An antibody Fv against a CENP-V/GFA domain-containing protein

The surface covered by this antibody was a stretch of beta strands and neighbouring loops, rich in charged and polar side chains, with hydrophobic ones scattered among them. It belonged to a CENP-V/GFA domain-containing protein from the leotiomyceta fungi. Every structure and binding effect we will discuss came from prediction, so take each as a plausible guess rather than a measurement.

The target, possibly one domain of the full protein: MPKGSCLCGQIQYEYTGEPTMTALCHCHACQKWCGATASSNLLLPRNQFELLQGTPKSFEKPGDSGKINKRSFCGTCGSSLFGELELMPQFVGIKAG

The starting Fv: VH: QVQLQESGPGLVKPSETLSLTCTVSGFSEEFFRDHWVRQAPGKGLEWLGVIDSGGNTHYNTPFTSRLTISVDTSKNQFSLKLSSVTAADTAVYYCARHRGIDSDHWGQGTLVTVSS VL: EIVLTQSPDFQSVTPKEKVTITCRASQSVYDDLHWYQQKPDQSPKLLIKHTNVLMSGIPSRFSGSGSGTDFTLTINSLEAEDAATYYCQQTRDTPPTFGQGTKLEIK

Here is the predicted structure of the unmutated complex.
Amino acid sequence: MPKGSCLCGQIQYEYTGEPTMTALCHCHACQKWCGATASSNLLLPRNQFELLQGTPKSFEKPGDSGKINKRSFCGTCGSSLFGELELMPQFVGIKAG
Amino acid sequence: QVQLQESGPGLVKPSETLSLTCTVSGFSEEFFRDHWVRQAPGKGLEWLGVIDSGGNTHYNTPFTSRLTISVDTSKNQFSLKLSSVTAADTAVYYCARHRGIDSDHWGQGTLVTVSS
Amino acid sequence: EIVLTQSPDFQSVTPKEKVTITCRASQSVYDDLHWYQQKPDQSPKLLIKHTNVLMSGIPSRFSGSGSGTDFTLTINSLEAEDAATYYCQQTRDTPPTFGQGTKLEIK
């Protein structure tokens, strides 16, 4: 099972199967969130993703469609972890690091 | 096969502390979330709280002043203490362990009666 | 906290018939809606996770559907052994919450 964590290890998660797709997002919100010119994302069905330990903090903001984008990160070390889109509620976007 | 077993006194006097332990066997994963859920006689399920493998807790709002959940990973046990109990706390108490995507494991439940 | 309201509270059903139980959430839970079966004097048993994923060992006559705020558990051909109380649960927000339950009895 692929596993991931934040930098400090307080947040632990896992996912299964192959990503439905991978994407680079160049929007300004993703640039600000990750501190980079693009954000790498692995899209997975939500039922293939689970938090194993810890509770991330989240920030919600409308995206270009007007639907909410929820971005989750570690409140202790600041690591960007995953995003959720109201427009695509069956998926989660995991930050490829 | 993962097994969970609740243990503790079945009778507790009003105003005292209800104390239960859940013993887990057959589980070898490093990370998990442990829950307590109760069910009053003839009523529905009520989530009490959770502790994870890192010691992080969340308690349901009505219980935040009375509830303590702890975990001992070396013994593969987790516990519940509910202080200042009344007859309204009479219920079957279930322990449950959740490990990521794969499974949700429940004990068989133990009845705790609060009575003089 | 997210309130889950099930319908109906109680249903008496003839074997072999289709049964539908609904669960409505007070706000979107995305697909983080799960269904449990509880028989008398037993612990809850997870039937369906994440709206429509059938757990291993659960008969295929059980299915789930819905999204957001409106969800349905369906038993396509009721068997006598399906007499139980059914609960929906959301895990989108803390605290996780259960519906009030739907009791199914055999006529």

H: and L: mark the binder's heavy and light chains, and target residues have no prefix. Numbering runs sequentially along each chain, without an antibody scheme. Each trial made one mutation in the running best, initially the starting Fv.

1. We began with H:F31S in CDR-H1, where the phenylalanine lay against target residues Q12, L52 and Q53. With serine, the binder was predicted to hold the target far more loosely. No reliable pose emerged, so we could only infer that serine was too small to replace the ring's packing.

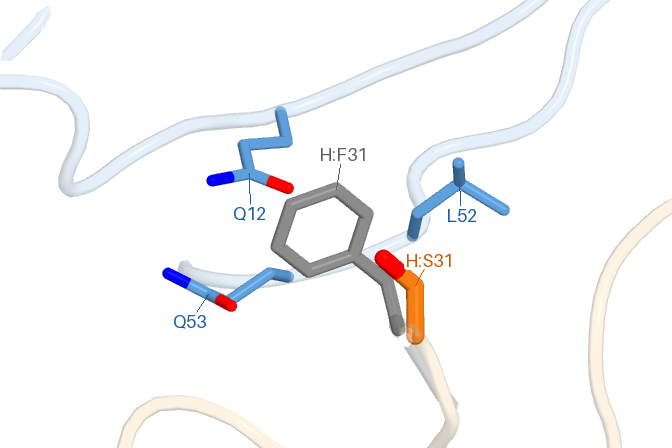
H:F31S beside target Q12, L52 and Q53, with the old side chain gray, the new one orange and target residues blue, as in all the close-ups. These views use one predicted model apiece and draw its polar contacts as dashes; the text follows the consensus of the predictions, so the two can differ.

2. H:R99H replaced a CDR-H3 arginine that formed a salt bridge with E14. Once it was introduced, the modelled interaction stayed about the same, and we kept arginine. Histidine only grazed L52, while H:H98 met E50 and H:I101 traded E50 for T16. The salt bridge seemed dispensable, or these shifts made up for it.

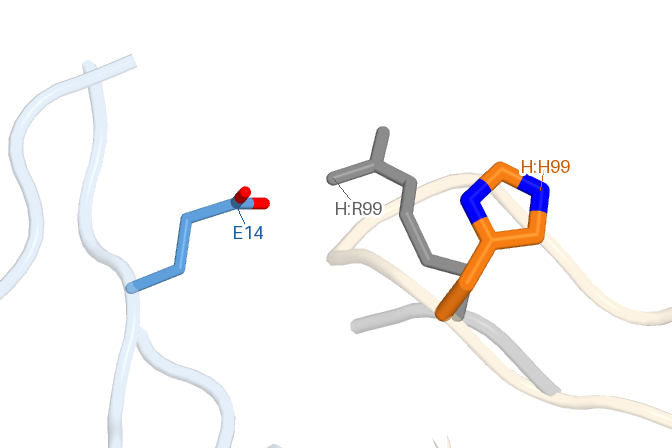
H:R99H with target E14.

3. H:F31E put an acid in place of the ring resting on Q12, L52 and Q53. The modelled complex suggested much looser binding than for the running best. The binder could not be placed with confidence. Taken with serine, this suggested that the patch needed a broad nonpolar face.

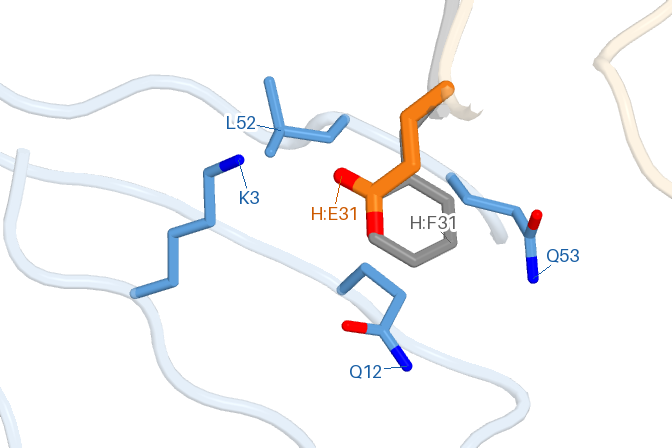
H:F31E, laid onto the earlier design's pose, with target K3, Q12, L52 and Q53.

4. Over in CDR-L1, L:Y30W changed a tyrosine that leaned on P89. Our model suggested enhanced recognition, and this became the running best. Tryptophan lay across I68, K70, E84, L85 and E86, probably because its larger ring system could span them. Elsewhere, H:R99 and the H:G100 backbone engaged E50, and L:S28 hydrogen-bonded to E86, while some packing on R46, N47 and E50 was lost.

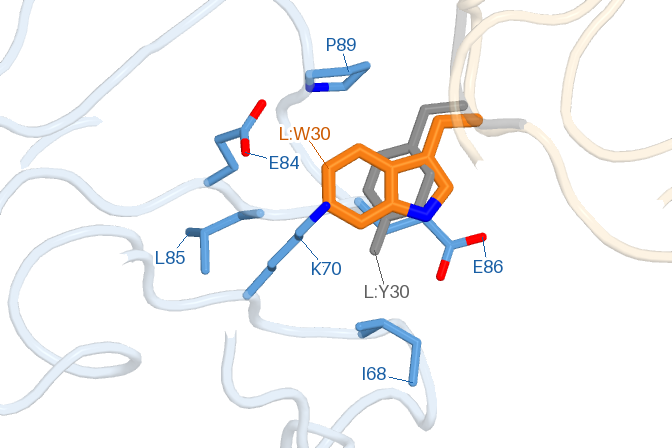
L:Y30W, with the old binder laid onto the new pose, among target I68, K70, E84, L85, E86 and P89.

5. H:D52T altered a CDR-H2 aspartate that hydrogen-bonded to the backbone of G54. This variant was predicted to bind far more loosely. There was no trustworthy pose to inspect, but the branched, neutral threonine may have been unable to reproduce the carboxylate's bond.

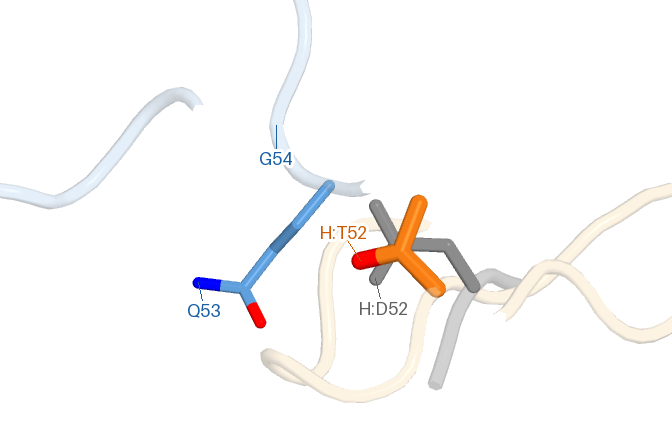
H:D52T with target Q53 and G54.

6. L:W30F exchanged the tryptophan covering I68, K70 and E84 through E86 for another aromatic. With that exchange, the computed interaction weakened greatly. Phenylalanine still touched E84 through E86 but missed I68 and K70, and L:D32 now sat near the like-charged E84. Since tyrosine also ranked below tryptophan, the reach of the double ring probably mattered.

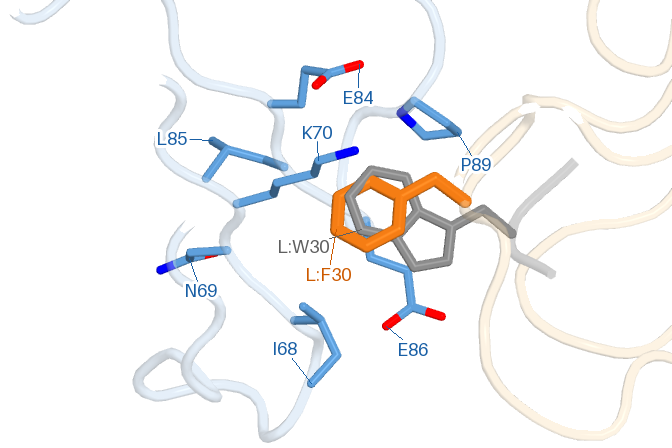
L:W30F with target I68, K70, E84, L85, E86 and their neighbours.

7. Next door, L:D31Q replaced an aspartate that paired with R46 and touched P89. The modelled complex suggested essentially unchanged binding, so the running best stood. Glutamine gave up the salt bridge and rested on P89 and Q90, while CDR-H3 traded bonds to E50 for contacts with E14 and Y15. A negative charge here appeared unnecessary.

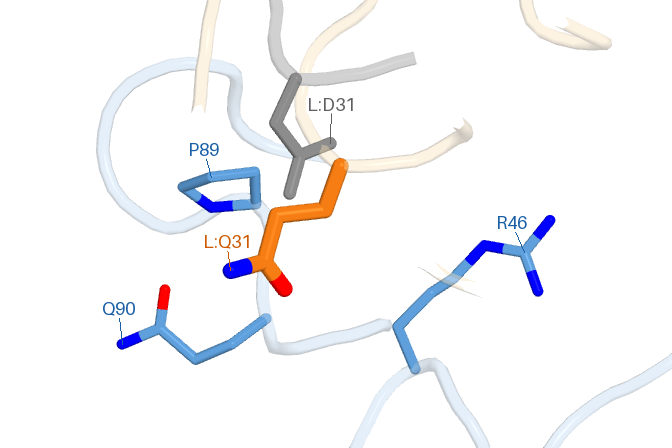
L:D31Q with target R46, P89 and Q90.

8. H:R33Y changed a CDR-H1 arginine that hydrogen-bonded to the backbones of L51 and G54. Our model suggested that this hindered recognition. Yet tyrosine packed along L52, Q53 and G54 and bonded to the backbones of the latter two, while H:H58 gained contact with T55. These contacts did not explain the decline.

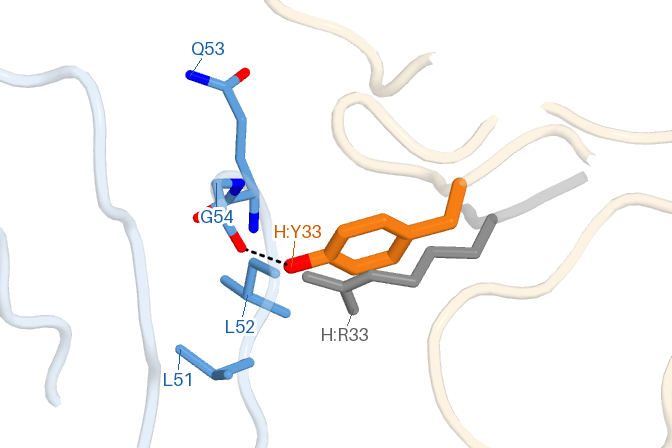
H:R33Y with target L51, L52, Q53 and G54.

9. H:G54M added a side chain to a CDR-H2 glycine whose backbone bonded to Q53. The prediction for this binder was a looser hold. Methionine touched Q10 and Q53, but the backbone bond disappeared, as did the bridge from H:R99 to E50. Glycine may have allowed a loop shape that methionine strained.

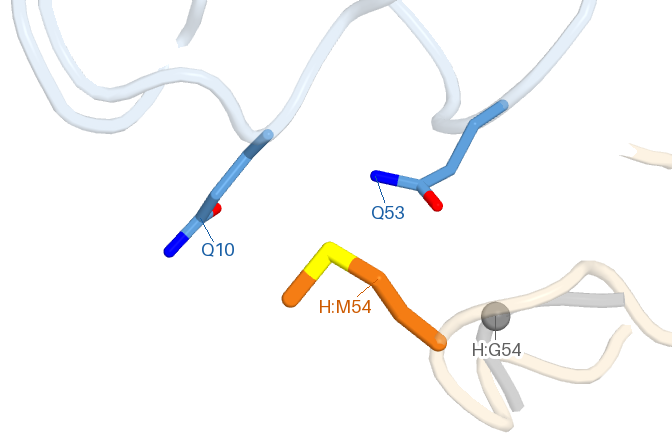
H:G54M with target Q10 and Q53.

10. In CDR-L2, L:H50R replaced a histidine that lay against R46 and hydrogen-bonded to it. Once arginine was in place, the predicted interaction weakened. It bridged to E50, but H:R99 lost its own bridge there, and the new positive charge sat close to R46. Repulsion was a likely cost.

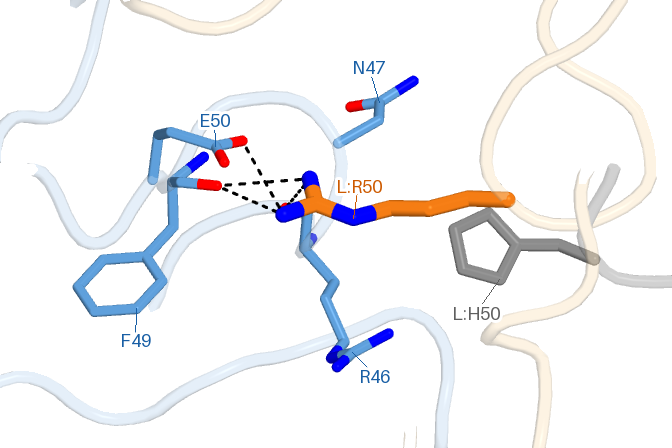
L:H50R with target R46, N47, F49 and E50.

11. L:D31A took us back to the aspartate that paired with R46 and touched P89. The modelled complex suggested tighter binding, and the mutation joined L:Y30W in the running best. Alanine kept only P89. Meanwhile, H:I101 gained a backbone bond to E14 and packing on Y15 and Q48, as CDR-H3 released E50. Glutamine had caused similar shifts without benefit, so small size was plausibly the advantage.

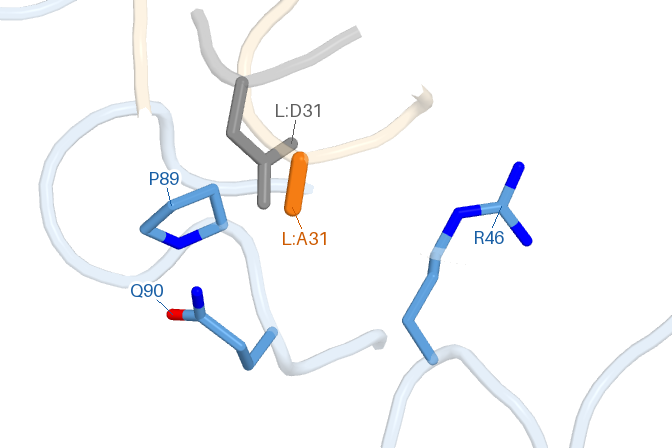
L:D31A with target R46, P89 and Q90.

12. L:R92K changed a CDR-L3 arginine that bridged to E84 while lying near the positive R46 and K70. Our model suggested poorer recognition. Lysine moved clear of R46 but remained near K70 and lost E84. Arginine's longer reach and broader charged group probably made that bridge possible.

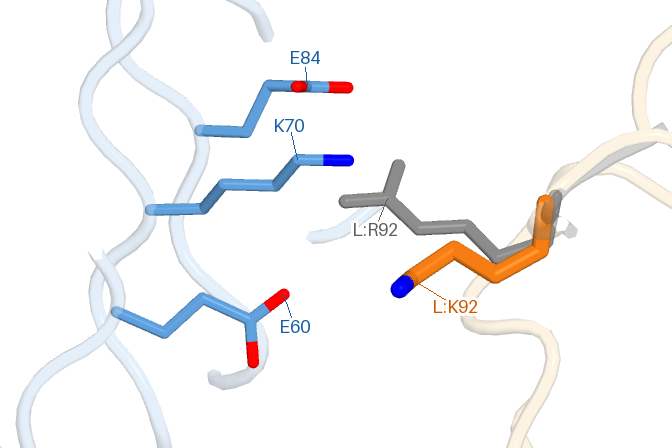
L:R92K with target E60, K70 and E84.

13. H:R33K replaced the arginine that now bonded only to the G54 backbone. This binder was expected to hold about as well as the running best, which we retained. Lysine lost the bond and rested on L52. Recalling tyrosine, we could infer that a flexible, positive side chain mattered more than that particular bond.

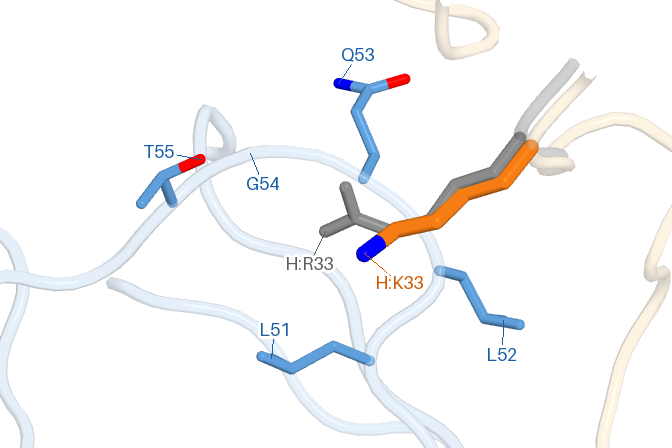
H:R33K with target L51 through T55.

14. L:V53R changed a CDR-L2 valine that sat against N47. With arginine introduced, the computed interaction strengthened, and we carried it forward. It kept the packing and added a hydrogen bond to the N47 backbone. Nearby, L:K49 bridged to E50, and L:H50 exchanged packing on R46 for hydrogen bonds to R46 and E50. This polar network likely supplied the gain.

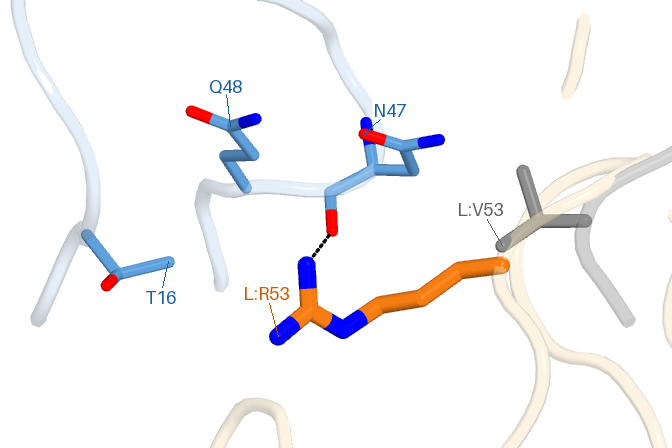
L:V53R with target T16, N47 and Q48.

15. H:N56E altered a CDR-H2 asparagine that just brushed Q53 and G54. The modelled complex suggested no real change in binding, and asparagine stayed. Glutamate hydrogen-bonded to T55, including its backbone, but those bonds perhaps only repaid the cost of shedding water.

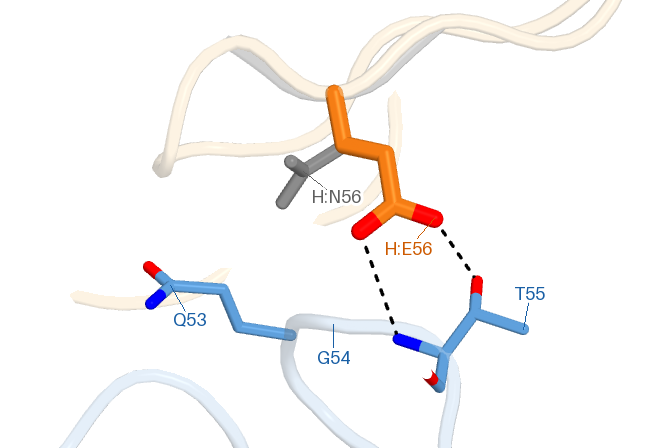
H:N56E with target Q53, G54 and T55.

16. L:A31I enlarged the alanine resting on P89. Our model suggested that recognition suffered. Isoleucine touched R46 as well as P89, and its branched bulk may have crowded them. That fit with alanine also outranking aspartate and glutamine.

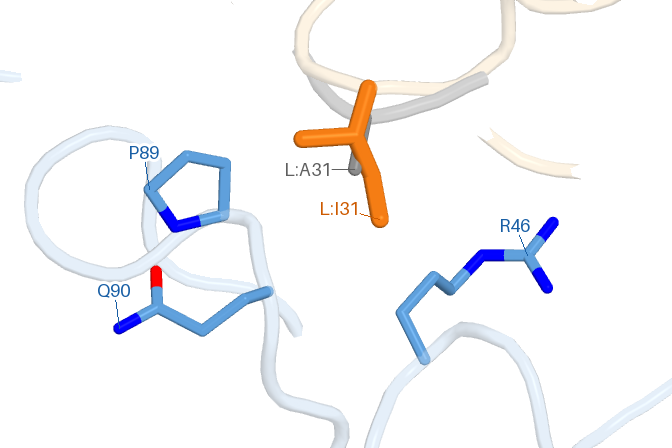
L:A31I with target R46, P89 and Q90.

17. H:R99E reversed the charge of an arginine that by now only skimmed E14 and L52. Predicted binding was much like that of the running best, which remained in place. Glutamate made equally faint contact, and L:H50 lost its bond to R46. As with histidine, this position seemed to contribute little.

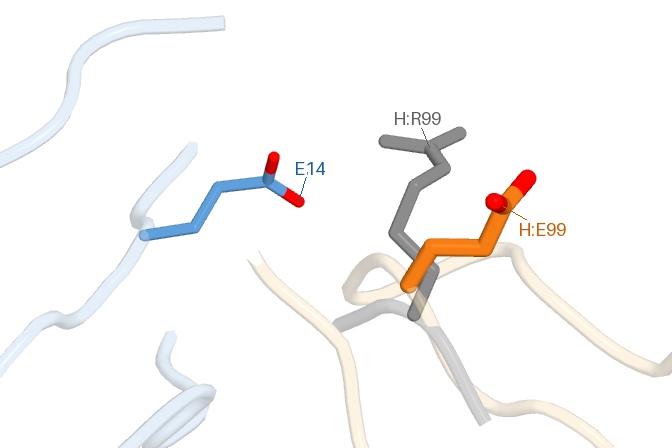
H:R99E with target E14.

18. L:S28D replaced a CDR-L1 serine in glancing contact with E86. Once it was introduced, the modelled interaction weakened. Aspartate placed a negative charge beside E86, and the two acids presumably repelled each other.

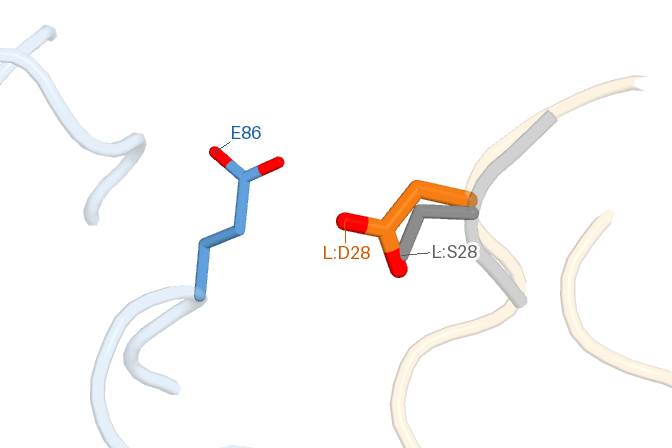
L:S28D with target E86.

The best of the series was L:Y30W + L:D31A + L:V53R, which had a confidently modelled interface and was predicted to bind far better than the start.

Its sequence: VH: QVQLQESGPGLVKPSETLSLTCTVSGFSEEFFRDHWVRQAPGKGLEWLGVIDSGGNTHYNTPFTSRLTISVDTSKNQFSLKLSSVTAADTAVYYCARHRGIDSDHWGQGTLVTVSS VL: EIVLTQSPDFQSVTPKEKVTITCRASQSVWADLHWYQQKPDQSPKLLIKHTNRLMSGIPSRFSGSGSGTDFTLTINSLEAEDAATYYCQQTRDTPPTFGQGTKLEIK

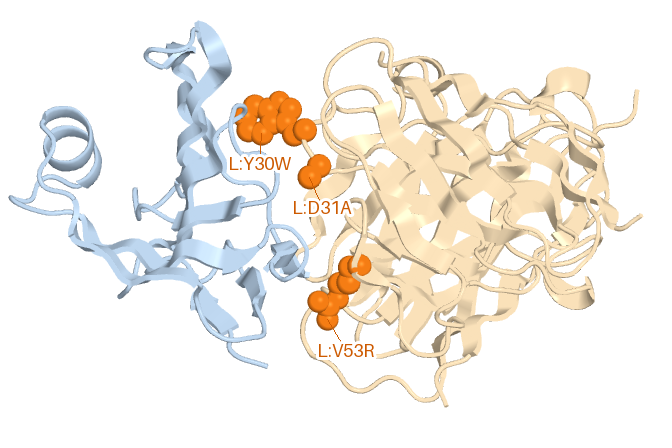
The whole final complex, with the target pale blue, the binder pale orange and the side chains that differ from the start as orange spheres.

So what did this target want from a binder? On the heavy chain, the predictions favored an aromatic ring at H:31 against Q12, L52 and Q53, aspartate at H:52 for the target's G54 backbone, glycine at H:54, and arginine or lysine at H:33. H:I101 packed across E14 to T16, Q48 and F49, though it was never varied. H:56 and H:99 tolerated the replacements tried.

On the light chain, they favored tryptophan at L:30 over I68 and E84 to E86, a small alanine at L:31 against P89, histidine at L:50, and arginines at L:53 and L:92 to reach N47 and E84, respectively. They argued against removing or shrinking the rings at H:31 and L:30, adding bulk at L:31 or H:54, and placing a positive charge at L:50 beside R46 or a negative one at L:28 beside E86.